Q: How does a small helical binder cover a patch of greasy side chains while also satisfying the charges and exposed loop backbone around it? That is the problem posed by this archaeal glutaredoxin domain-containing protein.

The target: MKKTILFVMPSCDKCIDIKRYFDEKNISYKLYNIATIEGMDEFKRIYNKIKDQIKHNPDGSVCIPVVLFFDDKENLINAANSLDEVKRITEHASLRELNQG

The starting 75-residue minibinder: QSEREELIAIFRRLRESGLMDEAEEALMKFVLLHYLKENPERLREVVEEAKSMSNKEVLEMLRRIKYEYVREYEQ

A model of the two together, with the target as the first chain:
């Protein structure tokens, strides 16, 4: 089964926009708040797998939000750090499904 | 501005000491720089306090501040 993960932080307007988009499109996702122990632990667990595909700021910090799209074999298909990137990924996938029909 | 750079150097200090891994640095740095941008007096205090602390004490202080941020958001 495909899996979508969204990492957020408190007081993050860009995170709220992505949550709203996913909810409006009925896209299932797992939500982690990176300020919590659980969110930090999950991010640490997968970081080496994803670090070359997610955006970092010049100071070395990770750009939040982080959205990860995995296939049903747990391979990372795409990563996004903004709503515009998320839209391109999910809308492109929908167009391919229609064209294949 | 200079306090922001001093906080970044504190993360480098913790990385070089082996107390913080790459993933924690990347996340904690973002969370704390974001939080402390709105709290410049708190940032100044953190930077000054770190000068007299061991690396382990600094790490615990930064983790405590992260948890304070979570608590404030949830209330």
């Amino acid at each position: 089964m495909k899996k979508t993960i969204l990492f957020v932080m408190p007081s993050c307007d860009k995170c709220i926009d992505i949550k709203r988009y996913f909810d409006e499109k009925n896209i299932s996702y797992k939500l982690y708040n990176i300020a919590t122990i659980e969110g930090m632990d999950e991010f640490k667990r997968i970081y080496n797998k994803i670090k070359d595909q997610i955006k970092h700021n010049p100071d070395g910090s990770v750009c939040i939000p982080v959205v990860l799209f995995f296939d049903d074999k747990e391979n990372l298909i795409n990563a996004a750090n903004s709503l515009d990137e998320v839209k391109r990924i999910t809308e492109h996938a929908s167009l391919r499904e229609l064209n294949q029909g | 501005q200079s306090e922001r750079e001093e906080l970044i150097a504190i993360f480098r200090r913790l990385r070089e000491s082996g107390l913080m891994d790459e993933a924690e640095e990347a996340l904690m740095k973002f969370v704390l720089l974001h939080y402390l941008k709105e709290n410049p007096e708190r940032l100044r205090e953190v930077v000054e306090e770190a000068k007299s602390m061991s690396n382990k004490e600094v790490l615990e202080m930064l983790r405590r501040i992260k948890y304070e941020y979570v608590r404030e958001y949830e209330q």

A: The binder lays its second helix across the target's Ile34, Met40, Phe43 and Tyr47, near the charged Lys44, Lys51 and Asp59. Its fourth helix meets the target's loops at Pro10 and Ala35. All structures here are modelled, and every verdict on binding is a prediction drawn from them, not a measurement.

Q: Each round is compared with the parent, the best design so far. What about K29L/Y73L? Binder Lys29 hydrogen-bonds to the target's Asp59 backbone, and Tyr73 rests on its Pro10 and Ser11.

A: The calculation has no preference, so the parent stays. Leu29 loses the hydrogen bond but still lies against Asp59 and Ser61, while Leu73 keeps Pro10. Nonpolar contact may be enough at these spots.

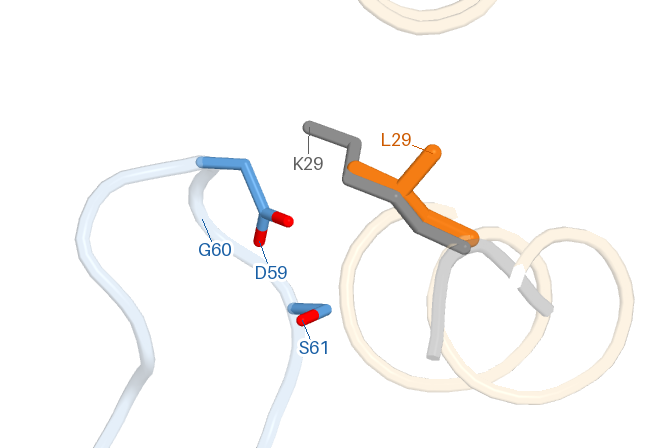
K29L beside target Asp59, Gly60 and Ser61, with the old side chain gray, the new one orange and target residues blue. Only one of the repeated predictions is pictured each time, with dashes for its possible hydrogen bonds; the discussion ignores those that don't recur across predictions.

Q: And I8R/E22Q? Ile8, in the binder's first helix, touches target Asp59, while Glu22 lies on target Tyr47 and forms a salt bridge with Lys51.

A: The pair is disfavored, and the model cannot place the binder reliably. Glutamine lacks the charge for that salt bridge, but either mutation could be responsible.

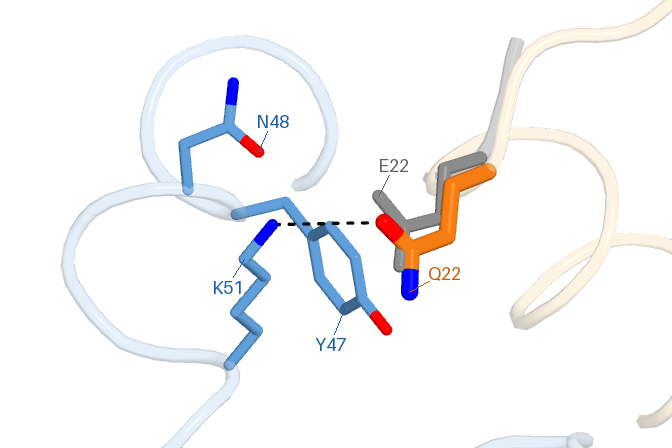
E22Q with target Tyr47, Asn48 and Lys51.

Q: What of A26V/V70A? Binder Ala26 touches target Tyr47 and makes a backbone-to-backbone hydrogen bond with Val62. Val70, in the fourth helix, meets target Ala35.

A: The calculation favors this, making it the parent. Val26 keeps the bond and also reaches the target's Phe43, His56 and Ser61, while Ala70 still meets Ala35. Binder Glu22 trades its salt bridge for a hydrogen bond to Tyr47. Fuller packing at 26 or less bulk at 70 could explain the gain.

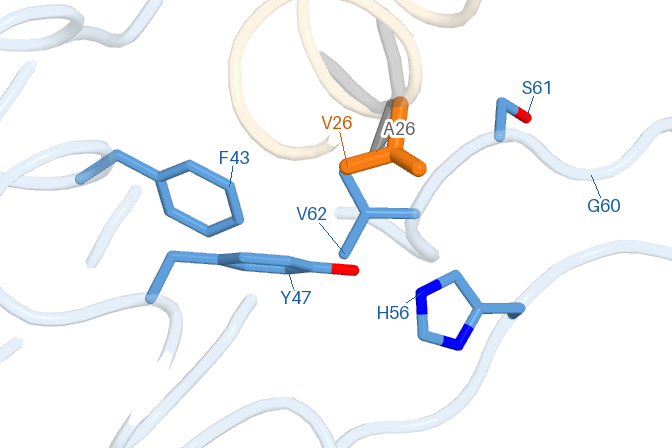
A26V among target Phe43, Tyr47, His56, Ser61 and Val62.

Q: Then F30L/Y69R? The binder's Phe30 sits against target Met9, Ser61 and Ile64, and its Tyr69 against Met9 and Pro10.

A: It is disfavored. Leu30 still finds nonpolar partners in the target's Met9, Ile34 and Ile64, but Arg69 makes no lasting contact. Losing a ring against proline is a plausible cost, though it is not tested alone.

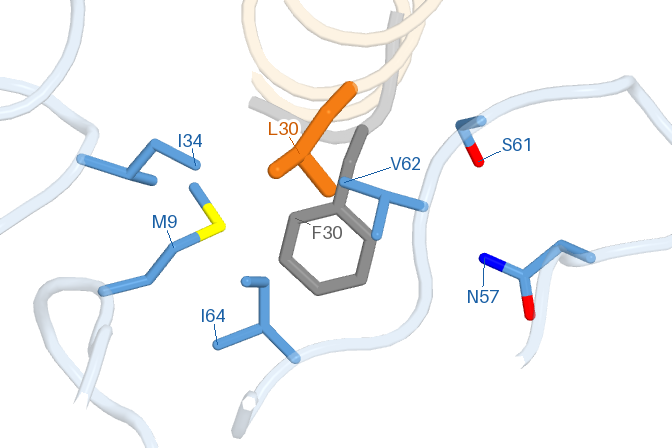
F30L near target Met9, Ile34, Ser61 and Ile64.

Q: How does D21E/L27Y fare? Binder Asp21, in a loop, grazes target Lys44, and Leu27 nestles among the target's Ile34, Met40 and Phe43.

A: The parent is favored over it. Glu21 has no stable partner, whereas Tyr27 adds target Gly39 and hydrogen-bonds to the backbone of Ile34 and Met40. The ring may be too bulky for those bonds to pay off.

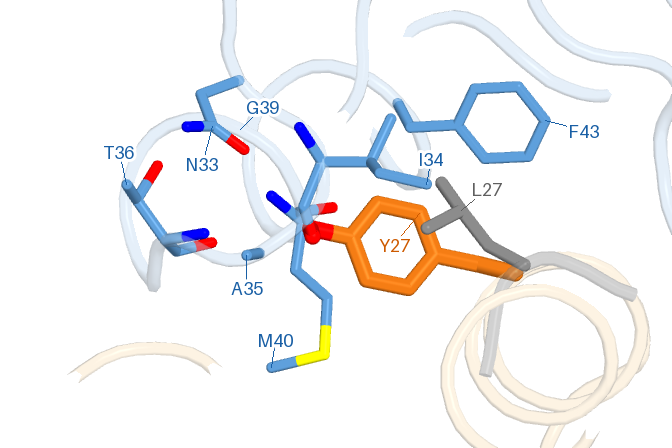
L27Y with target Ile34, Gly39, Met40 and Phe43.

Q: What about E22V/L27R? Binder Glu22 hydrogen-bonds to target Tyr47, and Leu27 occupies that same greasy patch.

A: The calculation strongly disfavors it and finds no dependable placement. Burying arginine's charge among nonpolar groups is probably expensive, and valine cannot replace glutamate's polar contact.

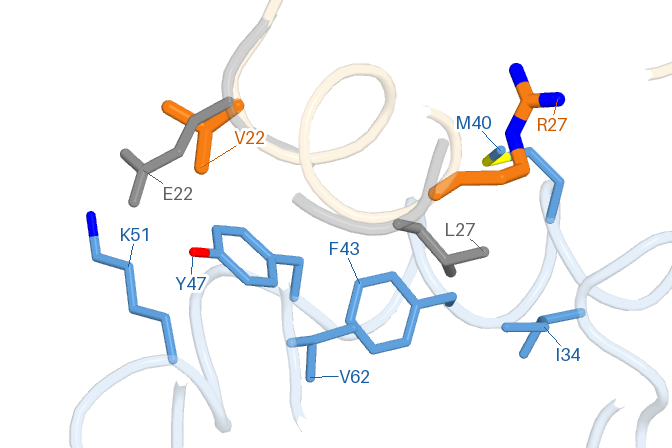
L27R and E22V laid onto the parent's pose, with target Ile34, Met40, Phe43, Tyr47 and Lys51.

Q: And E22A/L33Y? Binder Glu22 lies against target Tyr47, and Leu33 against target Asp59.

A: This is heavily disfavored. Ala22 only brushes Tyr47, Tyr33 stays on Asp59, and binder Arg63 comes near the like-charged target Lys44. The missing glutamate may matter, although the tyrosine could contribute.

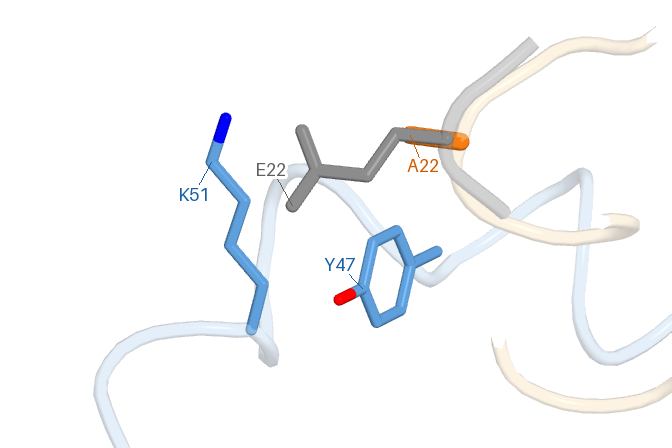
E22A beside target Tyr47 and Lys51.

Q: R4K/K29R keeps both charges. Binder Arg4 forms a salt bridge with target Asp59, and Lys29 bonds to that residue's backbone. What happens?

A: It is disfavored by a wide margin. Arg29 keeps the backbone bond and adds target Gly60, but Lys4 hardly reaches Asp59. Arginine's longer, forked side chain may be needed at 4, or may fit poorly at 29.

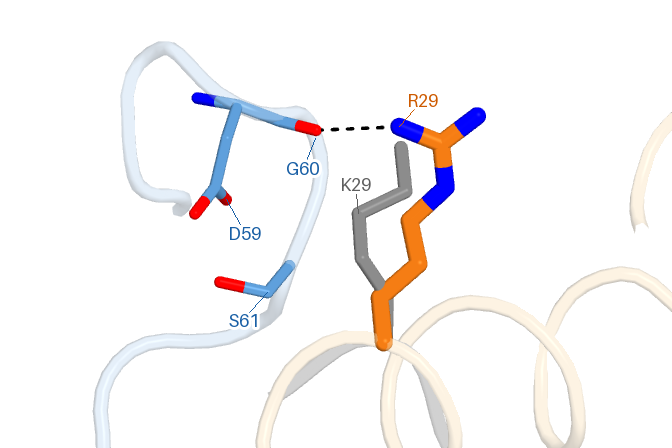
K29R against target Asp59, Gly60 and Ser61.

Q: What about S2T/Y67E? Neither binder Ser2, in the first helix, nor Tyr67, in the fourth, has a persistent target contact.

A: The pair is favored and carried forward. Thr2 stays clear, and Glu67 just brushes target Ile37. Binder Met28 gains contact with target Met40, and Ala70 with Thr36. The helices may settle differently, but the contacts offer no clear explanation.

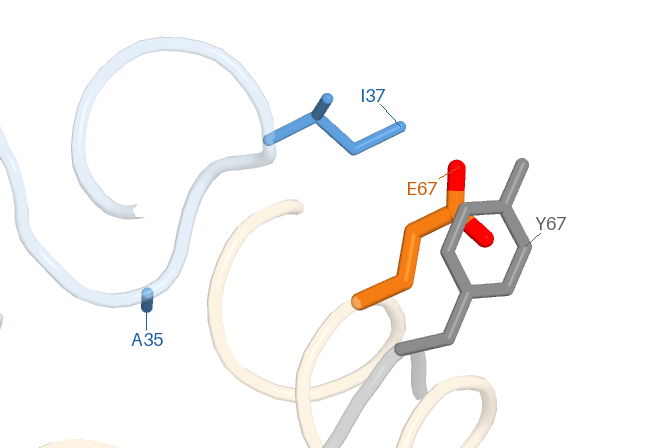
Y67E near target Ala35 and Ile37.

Q: And L27F alone, where the binder's leucine meets target Ile34, Met40 and Phe43?

A: The calculation disfavors it. Phe27 keeps those partners and adds Gly39, but binder Val26 loses its packing against target Val62, and Lys66 its bond to the Ile34 backbone. As with tyrosine, the ring seems to crowd the site.

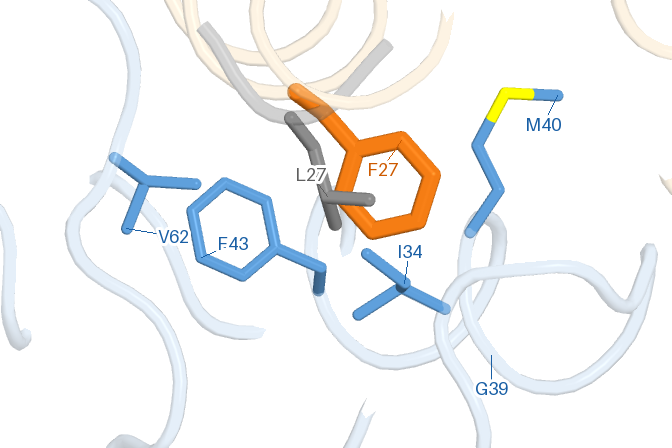
L27F among target Ile34, Gly39, Met40 and Phe43.

Q: How about F30M/K66Q? Binder Phe30 touches target Met9, Ser61 and Ile64, while Lys66 hydrogen-bonds to the backbone of the target's Ile34, Ala35 and Thr36.

A: Neither variant nor parent is favored, so the parent remains. Met30 keeps the ring's partners, Gln66 retains the bond to Ile34, and binder His34 gains one to the target's Ser11 backbone. Gains and losses may cancel.

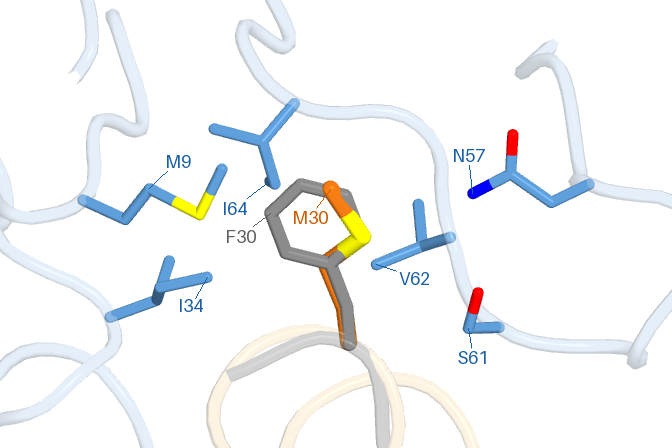
F30M with target Met9, Ser61 and Ile64.

Q: What does A23I do? Binder Ala23 sits against the target's Phe43, Lys44 and Tyr47.

A: It is strongly disfavored, with no trustworthy arrangement of the complex. The two helices probably approach too closely here to admit a branched side chain.

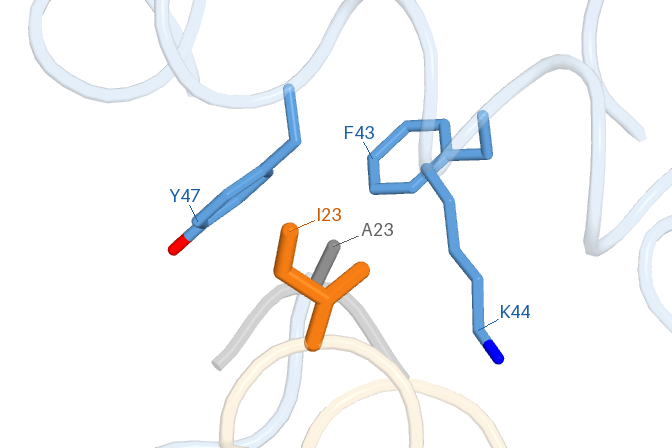
A23I facing target Phe43, Lys44 and Tyr47.

Q: And F30A, removing the binder's ring from target Met9, Ser61 and Ile64?

A: The calculation favors it, and it becomes the parent. Ala30 touches the target only lightly, but binder Val31 now reaches target Ala35, and binder His34 bonds to the backbone of Pro10 and Ser11. Less bulk apparently lets neighbouring residues seat better.

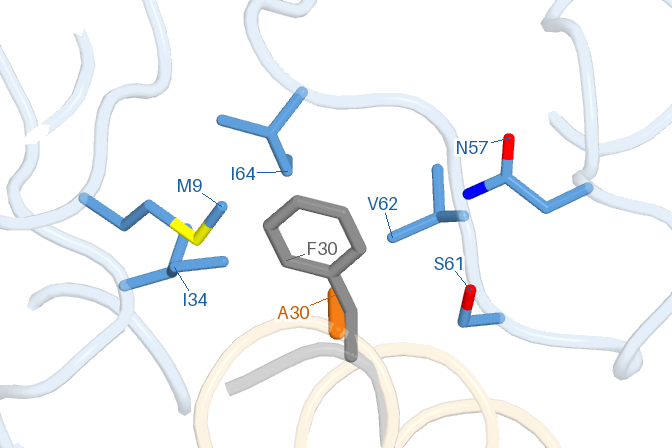
F30A near target Met9, Ile34, Ser61, Val62 and Ile64.

Q: What of A23R/A30R? Binder Ala23 meets target Lys44 and Tyr47, and Ala30 skims the surface around target Met9 and Val62.

A: The pair is sharply disfavored. Arg23 bonds to the Lys44 backbone and Arg30 lies against Met9, Ser61 and Val62, but binder Glu24 loses its salt bridge with Lys44. Long, charged side chains likely disturb the close fit.

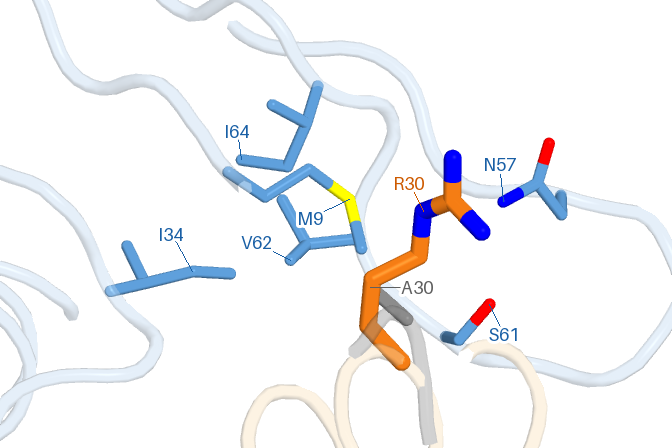
A30R with target Met9, Ser61 and Val62.

Q: Then E22S/L27M? Binder Glu22 bonds to target Tyr47, and Leu27 contacts target Ile34, Met40 and Phe43.

A: The calculation favors the parent. Met27 keeps leucine's partners, while Ser22 scarcely reaches Tyr47. Serine may be too short to stand in for glutamate, though methionine's share is unknown.

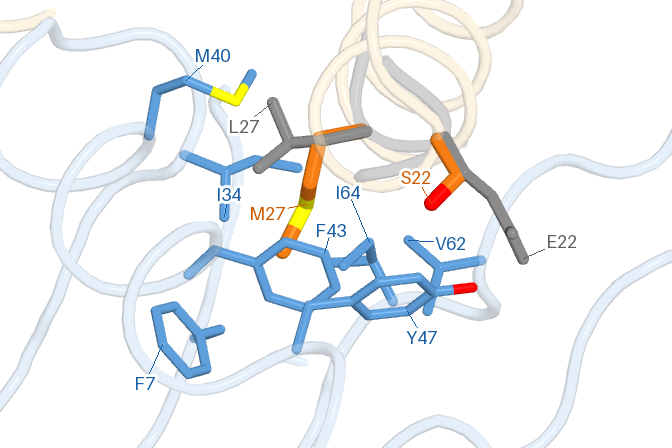
L27M and E22S with target Ile34, Met40, Phe43 and Tyr47.

Q: And A23Y/V26N? Both binder residues touch target Tyr47, with Ala23 also on Lys44 and Val26 on Phe43, His56, Ser61 and Val62.

A: This is disfavored by a large margin. Tyr23 keeps alanine's partners. Asn26 hydrogen-bonds to Tyr47 and the target's Gly60 backbone but gives up valine's nonpolar contacts, and binder Glu22 leaves Tyr47. Bulk at 23 is again a suspect, alongside polarity at 26.

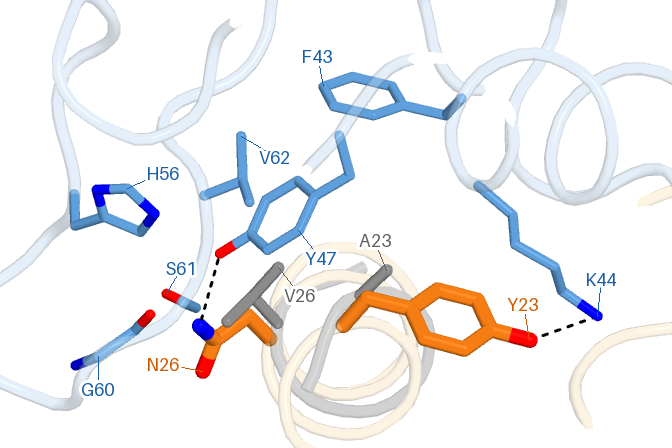
V26N and A23Y with target Phe43, Lys44, Tyr47, Gly60 and Val62.

Q: What about K66F/Q75I? Binder Lys66 bonds to the target backbone from Ile34 to Thr36, and the terminal Gln75 touches target Val8.

A: It is disfavored. Phe66 lies against the target's Ala35 and Met40 but cannot donate hydrogen bonds, which the tolerated glutamine could. Ile75 loses touch with the target, so both may contribute.

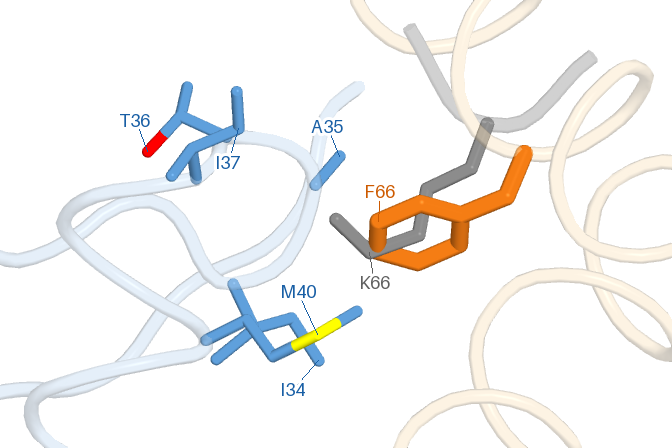
K66F beside target Ile34, Ala35, Thr36 and Met40.

Q: V26A restores the binder's alanine where valine touches target Phe43, Tyr47, His56, Ser61 and Val62. What follows?

A: The calculation is indifferent, and the parent keeps valine. Ala26 retains Tyr47 and the backbone bond to Val62, while binder Glu22 regains target Lys51. Valine's extra contacts seem dispensable here, hinting that V70A mattered in the earlier pair.

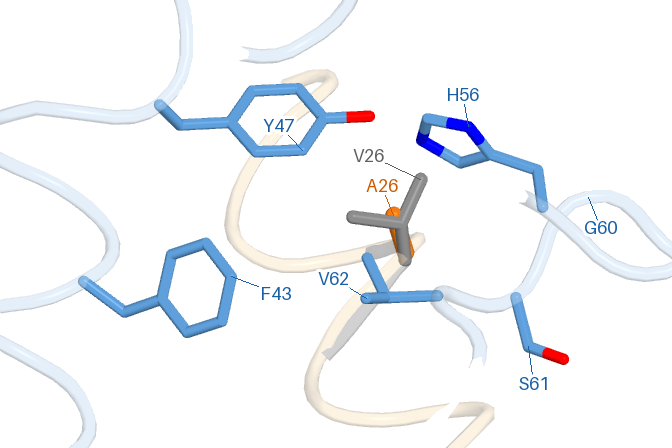
V26A among target Phe43, Tyr47, His56 and Val62.

Q: And V26A/L27G, which also takes the binder's leucine off target Ile34, Met40 and Phe43?

A: This is favored and becomes the parent. Ala26 keeps its backbone bond, Gly27 only grazes the patch, and binder Ala30 now rests on target Val62. Since V26A alone makes no difference, glycine appears responsible, at least beside alanine. It usually destabilizes helices, but here may let this one lie closer to the target.

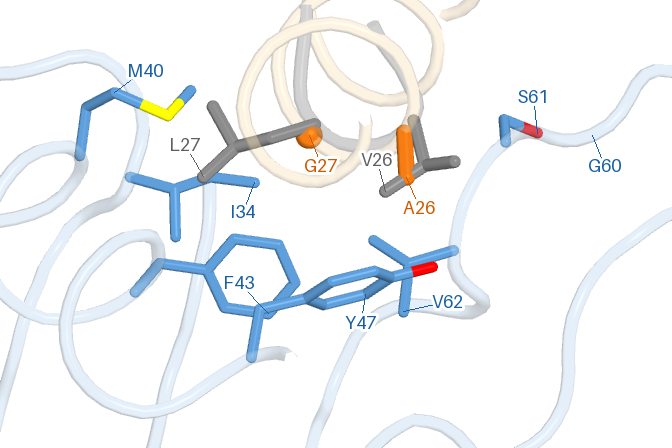
V26A and L27G with target Ile34, Met40, Phe43, Tyr47 and Val62.

Q: Which design is best overall?

A: That one, which the calculation strongly favors over the start, with a confidently predicted interface. It carries S2T/L27G/F30A/Y67E/V70A, and position 26 is alanine again.

Its sequence: QTEREELIAIFRRLRESGLMDEAEEAGMKAVLLHYLKENPERLREVVEEAKSMSNKEVLEMLRRIKEEYAREYEQ

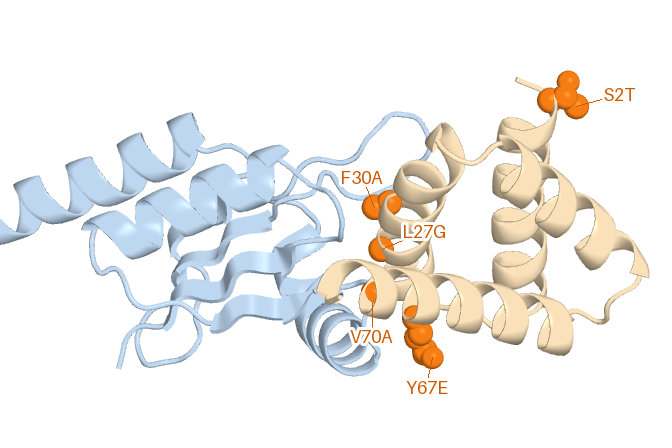
The final complex, with the target pale blue, the binder pale orange and side chains that differ from the start as orange spheres.

Q: So what does this target want from a binder?

A: The predictions favor a second helix with a low profile: alanine at 23 and 30, glycine at 27, and alanine or valine at 26, whose backbone bonds to target Val62. Binder Val31 covers the target's Met9, Ile34 and Ala35, while Tyr69 and Tyr73 rest on its Pro10, with Ala70 nearby.

Around that core, the favored designs keep binder Glu22 by target Tyr47 and Lys51, Glu24 by Lys44, and Arg4 by Asp59. His34 and a hydrogen-bond donor at 66 engage exposed target backbone. Support for these positions is less direct, since they change only in pairs or not at all.

The predictions argue against enlarging position 23, putting rings at 27, or placing arginine in the core. Here, additional contacts often accompany weaker predicted binding, and a close fit appears to count for more.